# Substitutions in a minibinder against RNA polymerase subunit sigma-24

The target is RNA polymerase subunit sigma-24 from Eubacteriales.

Target sequence: MRASDKEALIHECLVQNYEKYYRMAYSYVFREQDAMDIVQEAAYRAILKSDLLKQPEYADTWICRIVIHEALRFLKRNKQTVSVEEVPEQGQEDKIEDVDLQRALDKLDEKERSIVVLRYFEEEKIETIGQIMNLNVSTVKSKLYRAMDKLKKYMEAGGVNYGRLEKGV

Starting binder: SLEELLERIKELPKSISSERAKMSINFLLRIAEDYVEMMEEDDDDDDEDEEELEESAKTLLELAEKIYERMERLEEARRRQ

This is the structural model for those sequences.
Amino acid sequence: MRASDKEALIHECLVQNYEKYYRMAYSYVFREQDAMDIVQEAAYRAILKSDLLKQPEYADTWICRIVIHEALRFLKRNKQTVSVEEVPEQGQEDKIEDVDLQRALDKLDEKERSIVVLRYFEEEKIETIGQIMNLNVSTVKSKLYRAMDKLKKYMEAGGVNYGRLEKGV
Amino acid sequence: SLEELLERIKELPKSISSERAKMSINFLLRIAEDYVEMMEEDDDDDDEDEEELEESAKTLLELAEKIYERMERLEEARRRQ
Repeated sequence: MRASDKEALIHECLVQNYEKYYRMAYSYVFREQDAMDIVQEAAYRAILKSDLLKQPEYADTWICRIVIHEALRFLKRNKQTVSVEEVPEQGQEDKIEDVDLQRALDKLDEKERSIVVLRYFEEEKIETIGQIMNLNVSTVKSKLYRAMDKLKKYMEAGGVNYGRLEKGV
Repeated sequence: SLEELLERIKELPKSISSERAKMSINFLLRIAEDYVEMMEEDDDDDDEDEEELEESAKTLLELAEKIYERMERLEEARRRQ
């Protein structure tokens, strides 16, 4: 497949699946602008690296990996600045919901979190998750079940405190 | 029943304006659905494990319902002001 054909295929995939990649990014950052920034950076990198796509039929899987990498990189780079530089005024109520779900996901390691994102936000099949993550199916299943247990335990222990907004009584 | 609770929770996101709340409810719903699927695949191997899976699904669905109720209260309070 020619290099120009790979680039065109990736571009078409980015356009057709934009909402999927946006939802993936959003599930890491829980902020609309940050998710858009992640997808834009991932799209840029996918086009620049289009020659690395080995099998054209796996363009979506390959782009998913790039989005996951960019989302995780964004989280590592920007965790410190959120509390210091800016506080969106609108985020106060949504912030409590974001913090609870994001805190639950923060209990997972990076592979567990990405598997949960693909399974529960993108509704991907286990086999497809394995292709995206470069993990065999048995590893995906074991990590998913462990993540489900961690999430349940966190949420049972009061990690979901949506009723805490009652005034201190 | 668990099946009735599942069907009721599936409808809740449709009436919420907050995208983050919809996301949280759907997330919990889909985890609960996987617990239900695990129950169906594990026929008579261990009835105690099925009870734990059912309880896990119910817990997650009840949490999703609490998110919904909280969002309704917040939206009502905002409308009064």

All structures and outcomes here are computed predictions, untested by experiment.

## Trial 1

The thing to know about E33K is that it is predicted to weaken binding. Neither glutamate nor lysine at this helix 2 position holds a steady contact with the target, so contacts do not explain the loss. The starting design stays.

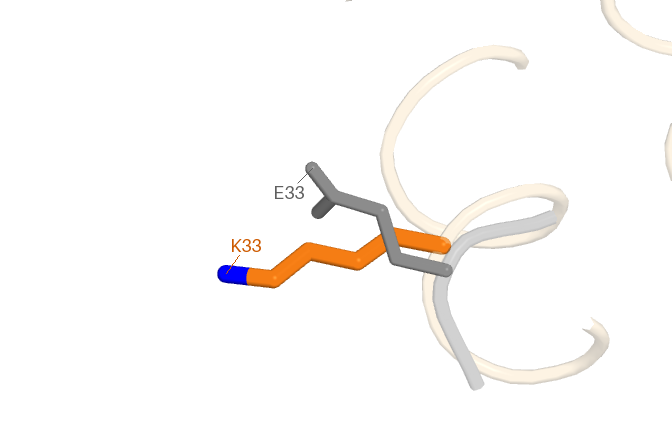
E33K has no target residue near enough to draw; close-ups show old side chains gray, new ones orange and target residues blue. Throughout, dashed lines are the polar contacts of just the one model drawn; the text counts only contacts that most of the models share.

## Trial 2

L63S on the binder: predicted binding rises, making this the best design so far. In helix 3, leucine rests against the target's Met155, which the smaller serine only grazes. That reduced contact does not account for the gain.

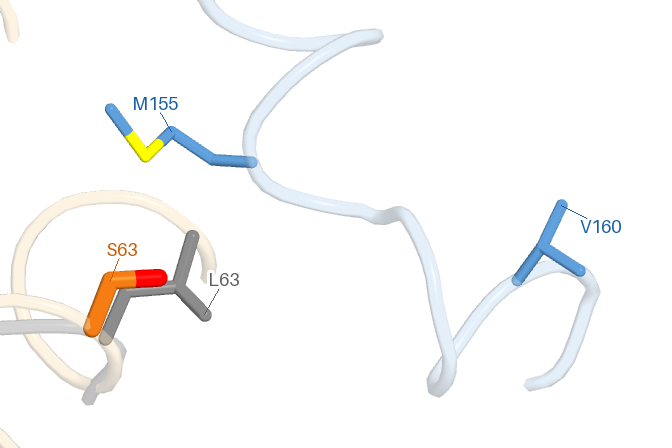
L63S with target Met155 and Val160.

## Trial 3

When Y35K and E37D are introduced in helix 2, the modelled complex is much weaker, and both are dropped. Binder Tyr35 packs against target Met148 and hydrogen-bonds to its backbone, while Glu37 only brushes target Arg119. The variant cannot be placed reliably; losing the aromatic ring is a plausible cause.

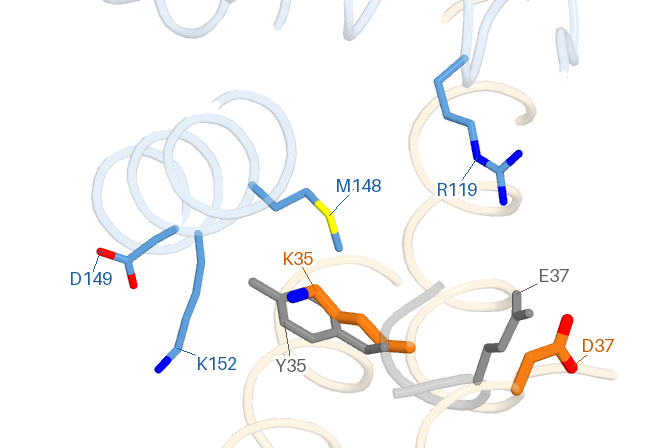
Y35K and E37D with target Arg119, Met148, Asp149 and Lys152.

## Trial 4

If R20Y, R30Q and E37Y are applied to helix 2, predicted binding stays about level, and none is kept. Tyr20 replaces glancing contacts with packing on target Phe30 and Leu101 and hydrogen bonds to the target backbone. Gln30 holds target Tyr120 but loses arginine's salt bridge to Glu123, and Tyr37 finds no steady partner. Gains and losses may cancel.

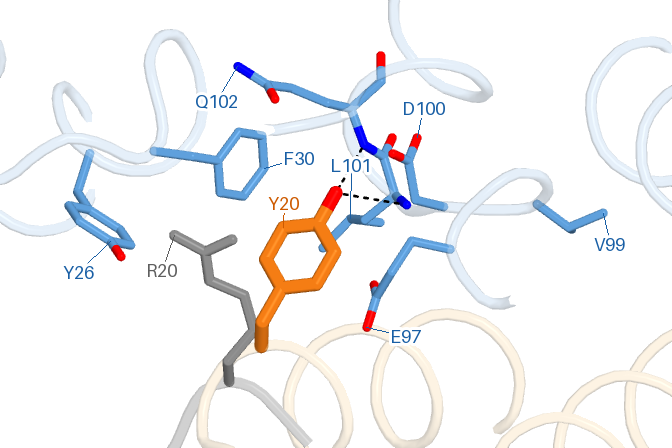
R20Y with target residues including Tyr26, Phe30, Leu101 and Gln102.

## Trial 5

With D34N and M38L in place in helix 2, predicted binding is far weaker than for the best design so far, which stands. Binder Asp34 forms a salt bridge with target Arg119 and a hydrogen bond with Tyr120; Met38 lies against target Tyr145. The variant has no dependable pose. Neutral asparagine cannot form that salt bridge, though either substitution could be responsible.

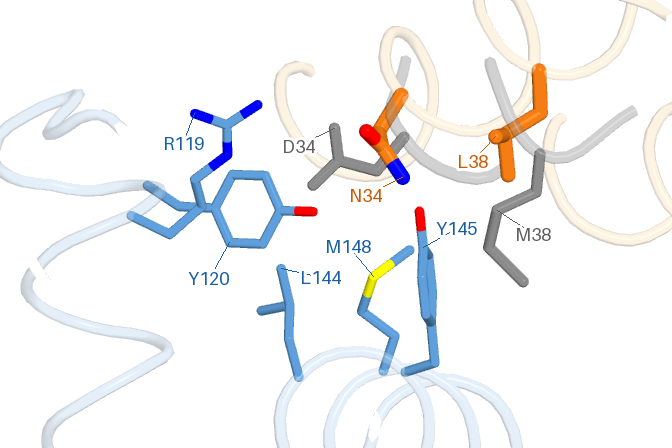
D34N and M38L with target residues including Arg119, Tyr120 and Tyr145.

## Trial 6

The thing to know about E48N is that it leaves predicted binding essentially alone. Neither side chain at this helix 3 position steadily engages the target, and the substitution is not kept.

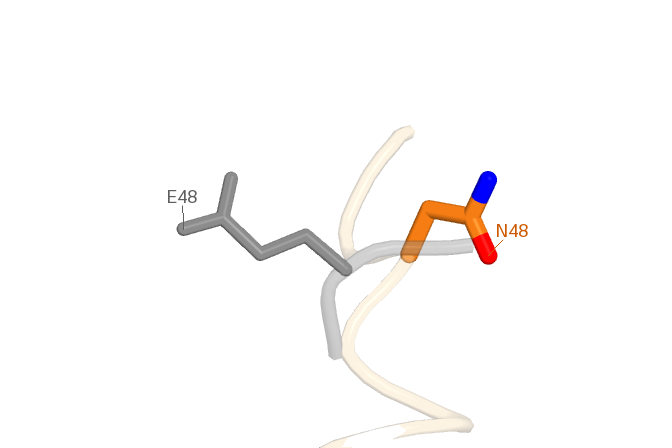
E48N, with the old binder laid onto the new pose and no target residue near enough to draw.

## Trial 7

M71F on the binder: predicted binding is about flat, so methionine stays. From helix 3, it skims target Asp98, and phenylalanine skims Asp94 instead. Neither nonpolar side chain seems to offer these acidic neighbours much.

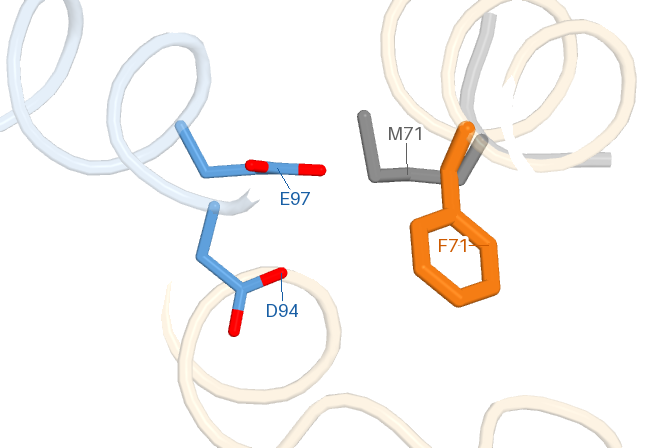
M71F with target Asp94 and Glu97, the old binder laid onto the new pose.

## Trial 8

When M23R and L60F are introduced, the modelled complex is tighter, and both are carried forward. In helix 2, Arg23 preserves methionine's packing on target Tyr26, Leu101 and Phe121 and adds a salt bridge to Asp98. In helix 3, Phe60 extends leucine's contact with target Lys152 to Leu151 and Met155. The pose shifts, and binder Ser18 and Arg20 engage target Asp94, so neither substitution can be credited alone.

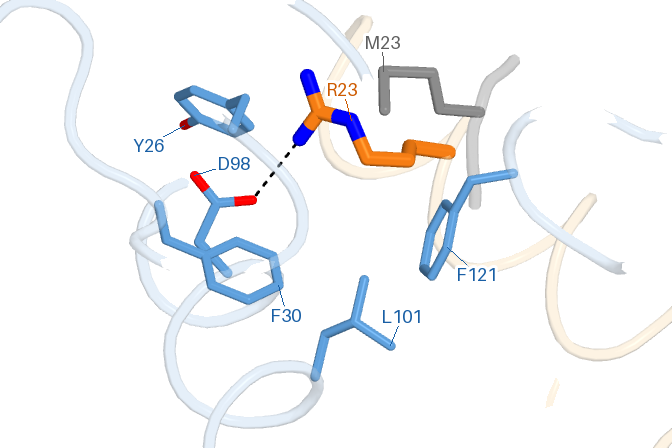
M23R with target Tyr26, Phe30, Asp98, Leu101 and Phe121.

## Trial 9

If R23I, F27I and L74A are applied, predicted binding falls sharply, and all are discarded. In helix 2, Ile23 gives up the Asp98 salt bridge, while Ile27 keeps target Leu101, Tyr120 and Phe121 but misses Leu105 and Val116, which phenylalanine reaches. In helix 3, Ala74 loses leucine's contact with target Glu93. An underfilled hydrophobic pocket probably contributes.

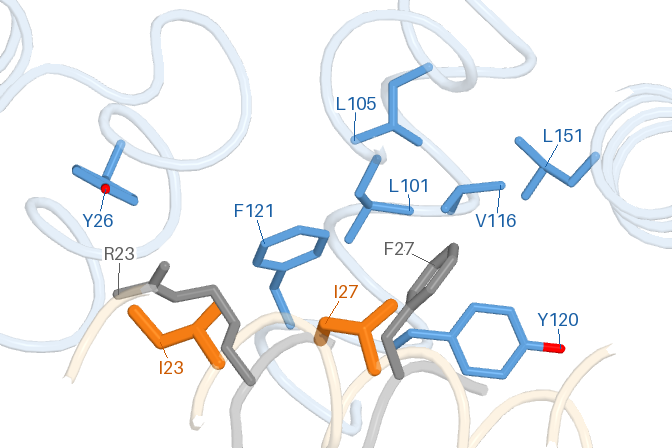
F27I and R23I with target residues including Tyr26, Leu101, Leu105, Val116 and Phe121.

## Trial 10

With S18N, L28F and M71R in place, predicted binding is stronger, giving a new best design so far. Asn18, in a loop, loses serine's hydrogen bond to target Asp94. In helix 2, Phe28 packs on target Leu101 and Met155, whereas leucine makes only fleeting contacts. In helix 3, Arg71 replaces methionine's packing with a salt bridge to target Glu97 and a hydrogen bond to the Glu93 backbone. Fuller packing and complementary charge may both help.

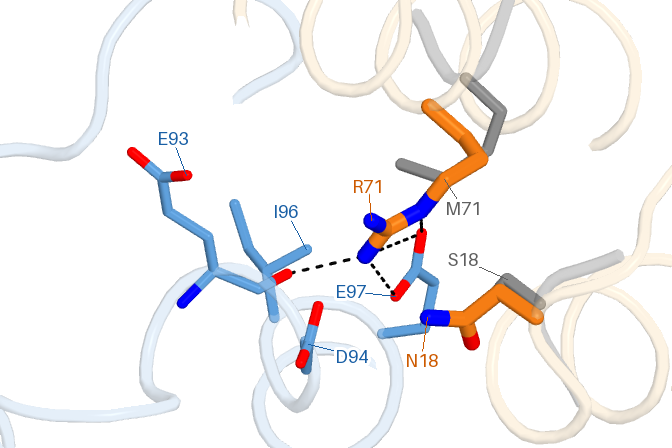
M71R and S18N with target Glu93, Asp94, Ile96 and Glu97.

## Trial 11

The thing to know about F27Y, F28M and I31V is that together they greatly weaken predicted binding, so none is kept. The original helix 2 residues cover a hydrophobic surface including target Leu101, Val116, Tyr120, Met148 and Met155. No trustworthy pose emerges for the variant. Burying a hydroxyl at 27 or losing bulk at 28 and 31 could spoil the fit.

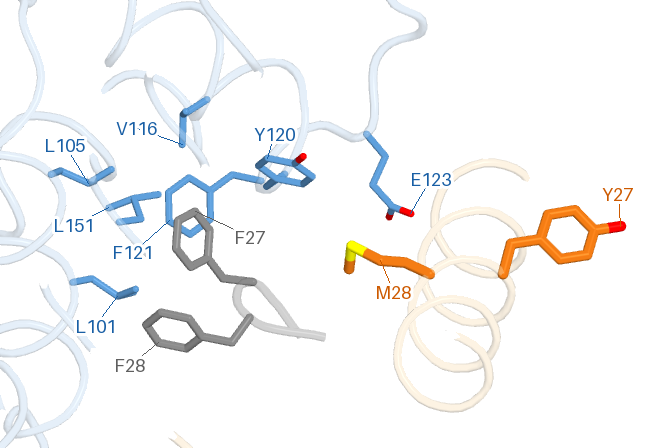
F27Y and F28M on the earlier design's pose, with target residues including Leu101, Val116, Tyr120 and Phe121.

## Trial 12

R23W, F60V and S63Y on the binder: predicted binding is about unchanged, and the best design so far stands. Trp23 trades the Asp98 salt bridge for broader packing that includes target Phe30. Val60 leaves target Leu151 and Lys152 for Met155. Tyr63 exchanges serine's hydrogen bond to target Tyr162 for one to Asp100 and packs on Met155. These exchanges may offset one another.

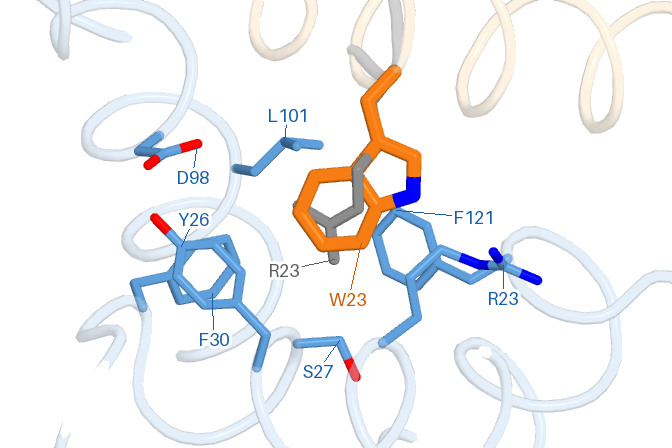
R23W with target residues including Tyr26, Ser27, Phe30, Asp98 and Phe121.

## Trial 13

When E55W is introduced in helix 3, the modelled complex is about as tight as before, so glutamate stays. Tryptophan replaces a like-charge approach to target Glu156 with a hydrogen bond, and the binder's contacts with target Lys152 rearrange. The repulsion may cost little to begin with.

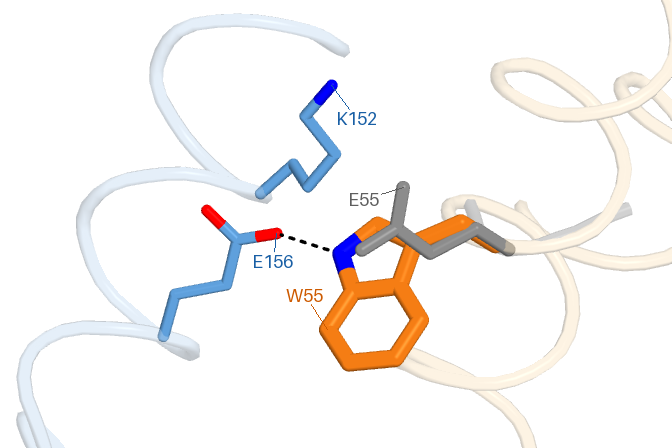
E55W with target Lys152 and Glu156.

## Trial 14

If Y35F, R71D and L74Q are applied, predicted binding drops steeply, and all are set aside. Phe35 still packs on target Met148, and Gln74 hydrogen-bonds to the target's Glu93 backbone. Asp71, however, loses arginine's bonds to Glu93 and Glu97, and binder Arg20 loses a salt bridge to target Glu32. Negative charge facing this acidic stretch is a likely contributor.

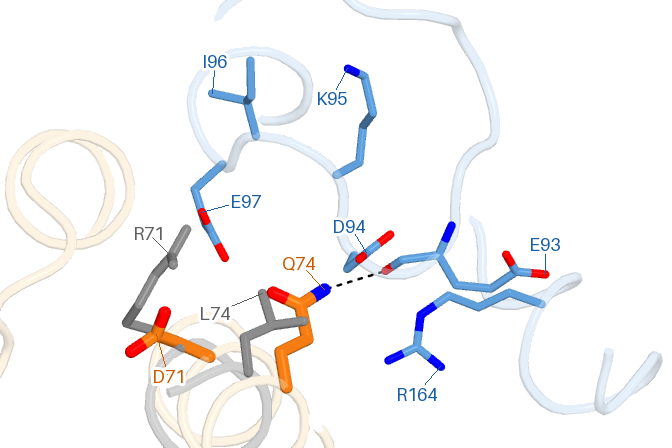
L74Q and R71D with target residues including Glu93, Asp94 and Glu97.

## Trial 15

With R20G, S24F and L74I in place, predicted binding roughly matches the best design so far, which is retained. Gly20 forfeits salt bridges to target Glu32 and Asp98. Nearby in helix 2, Phe24 adds target Asp100 and Val160 to serine's contacts, perhaps compensating. Ile74 packs on target Glu93, as leucine does, and also reaches Leu165.

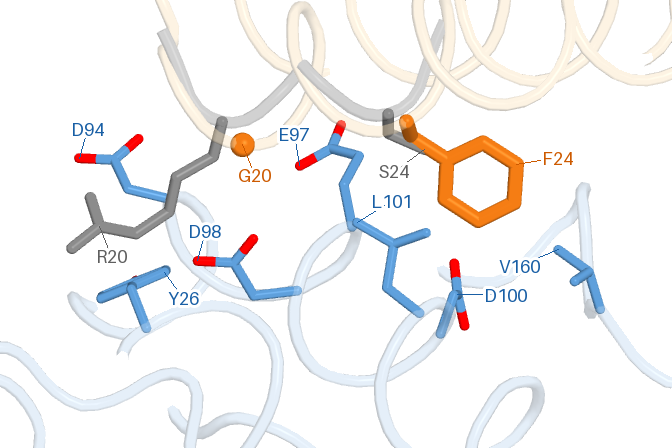
R20G and S24F with target residues including Tyr26, Asp98, Leu101 and Val160.

## Trial 16

The thing to know about E52D and L74F is that they barely move predicted binding, and neither is adopted. In helix 3, either acid at 52 only brushes target Lys152, and phenylalanine at 74 rests on target Glu93 just as leucine does.

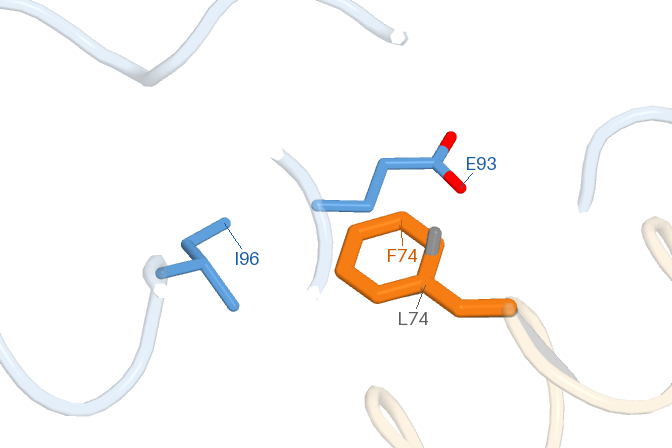
L74F with target Glu93 and Ile96.

## Trial 17

S56D and R71K on the binder: predicted binding is far lower, and both are rejected. In helix 3, Asp56 turns serine's hydrogen bond with target Lys152 into a salt bridge. Lys71 pairs with target Asp94, abandoning Glu97 and the Glu93 backbone, and binder Ala21 and Ser24 also lose Glu97. Arginine's branched head may supply more than charge, although the two substitutions are not tested separately.

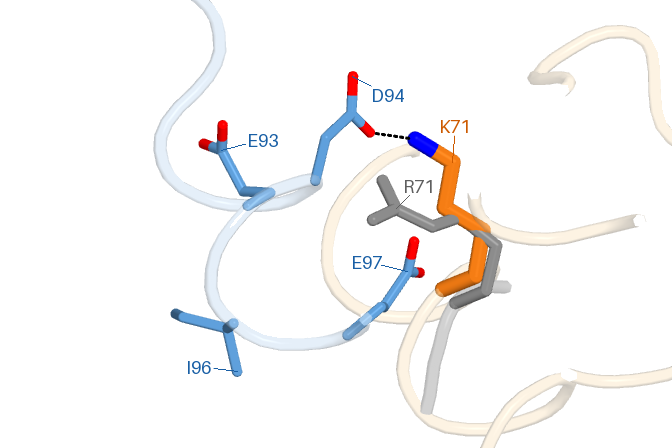
R71K with target Glu93, Asp94, Ile96 and Glu97.

## The resulting design

The best design overall comes from trial 10 and carries S18N, M23R, L28F, L60F, L63S and M71R. Its interface is confidently modelled, and its predicted binding is far stronger than the starting binder's.

Final binder: SLEELLERIKELPKSISNERAKRSINFFLRIAEDYVEMMEEDDDDDDEDEEELEESAKTFLESAEKIYERRERLEEARRRQ

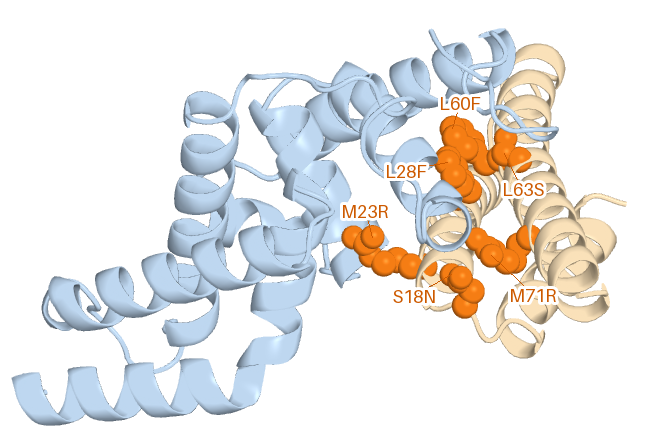
The final complex, with the target pale blue, the binder pale orange and side chains that differ from the start as orange spheres.

## What the target wants

The predictions favor a hydrophobic centre on binder helix 2: Phe27 against target Leu101, Val116, Tyr120 and Phe121, flanked by Phe28 and Ile31, with Tyr35 and Met38 covering target Met148 and Tyr145. Helix 3 adds Phe60 on target Leu151 and Lys152.

Around this centre they favor matched charges. Binder Asp34 pairs with target Arg119, and Arg30 with Glu123. Binder arginines 20, 23, 70, 71 and 78 face the acidic stretch from target Glu93 to Asp100. Positions 20 and 23 can lose their charge in variants that add aromatic packing, and 74 accepts leucine, isoleucine or phenylalanine. At 63, serine does better than leucine for unclear reasons.

The predictions argue against smaller or more polar residues at 27, lysine at 35, loss of the acid at 34, and aspartate or lysine at 71, though each was tested only alongside other substitutions. Lysine at 33 is disfavored on its own, despite making no steady contact with the target.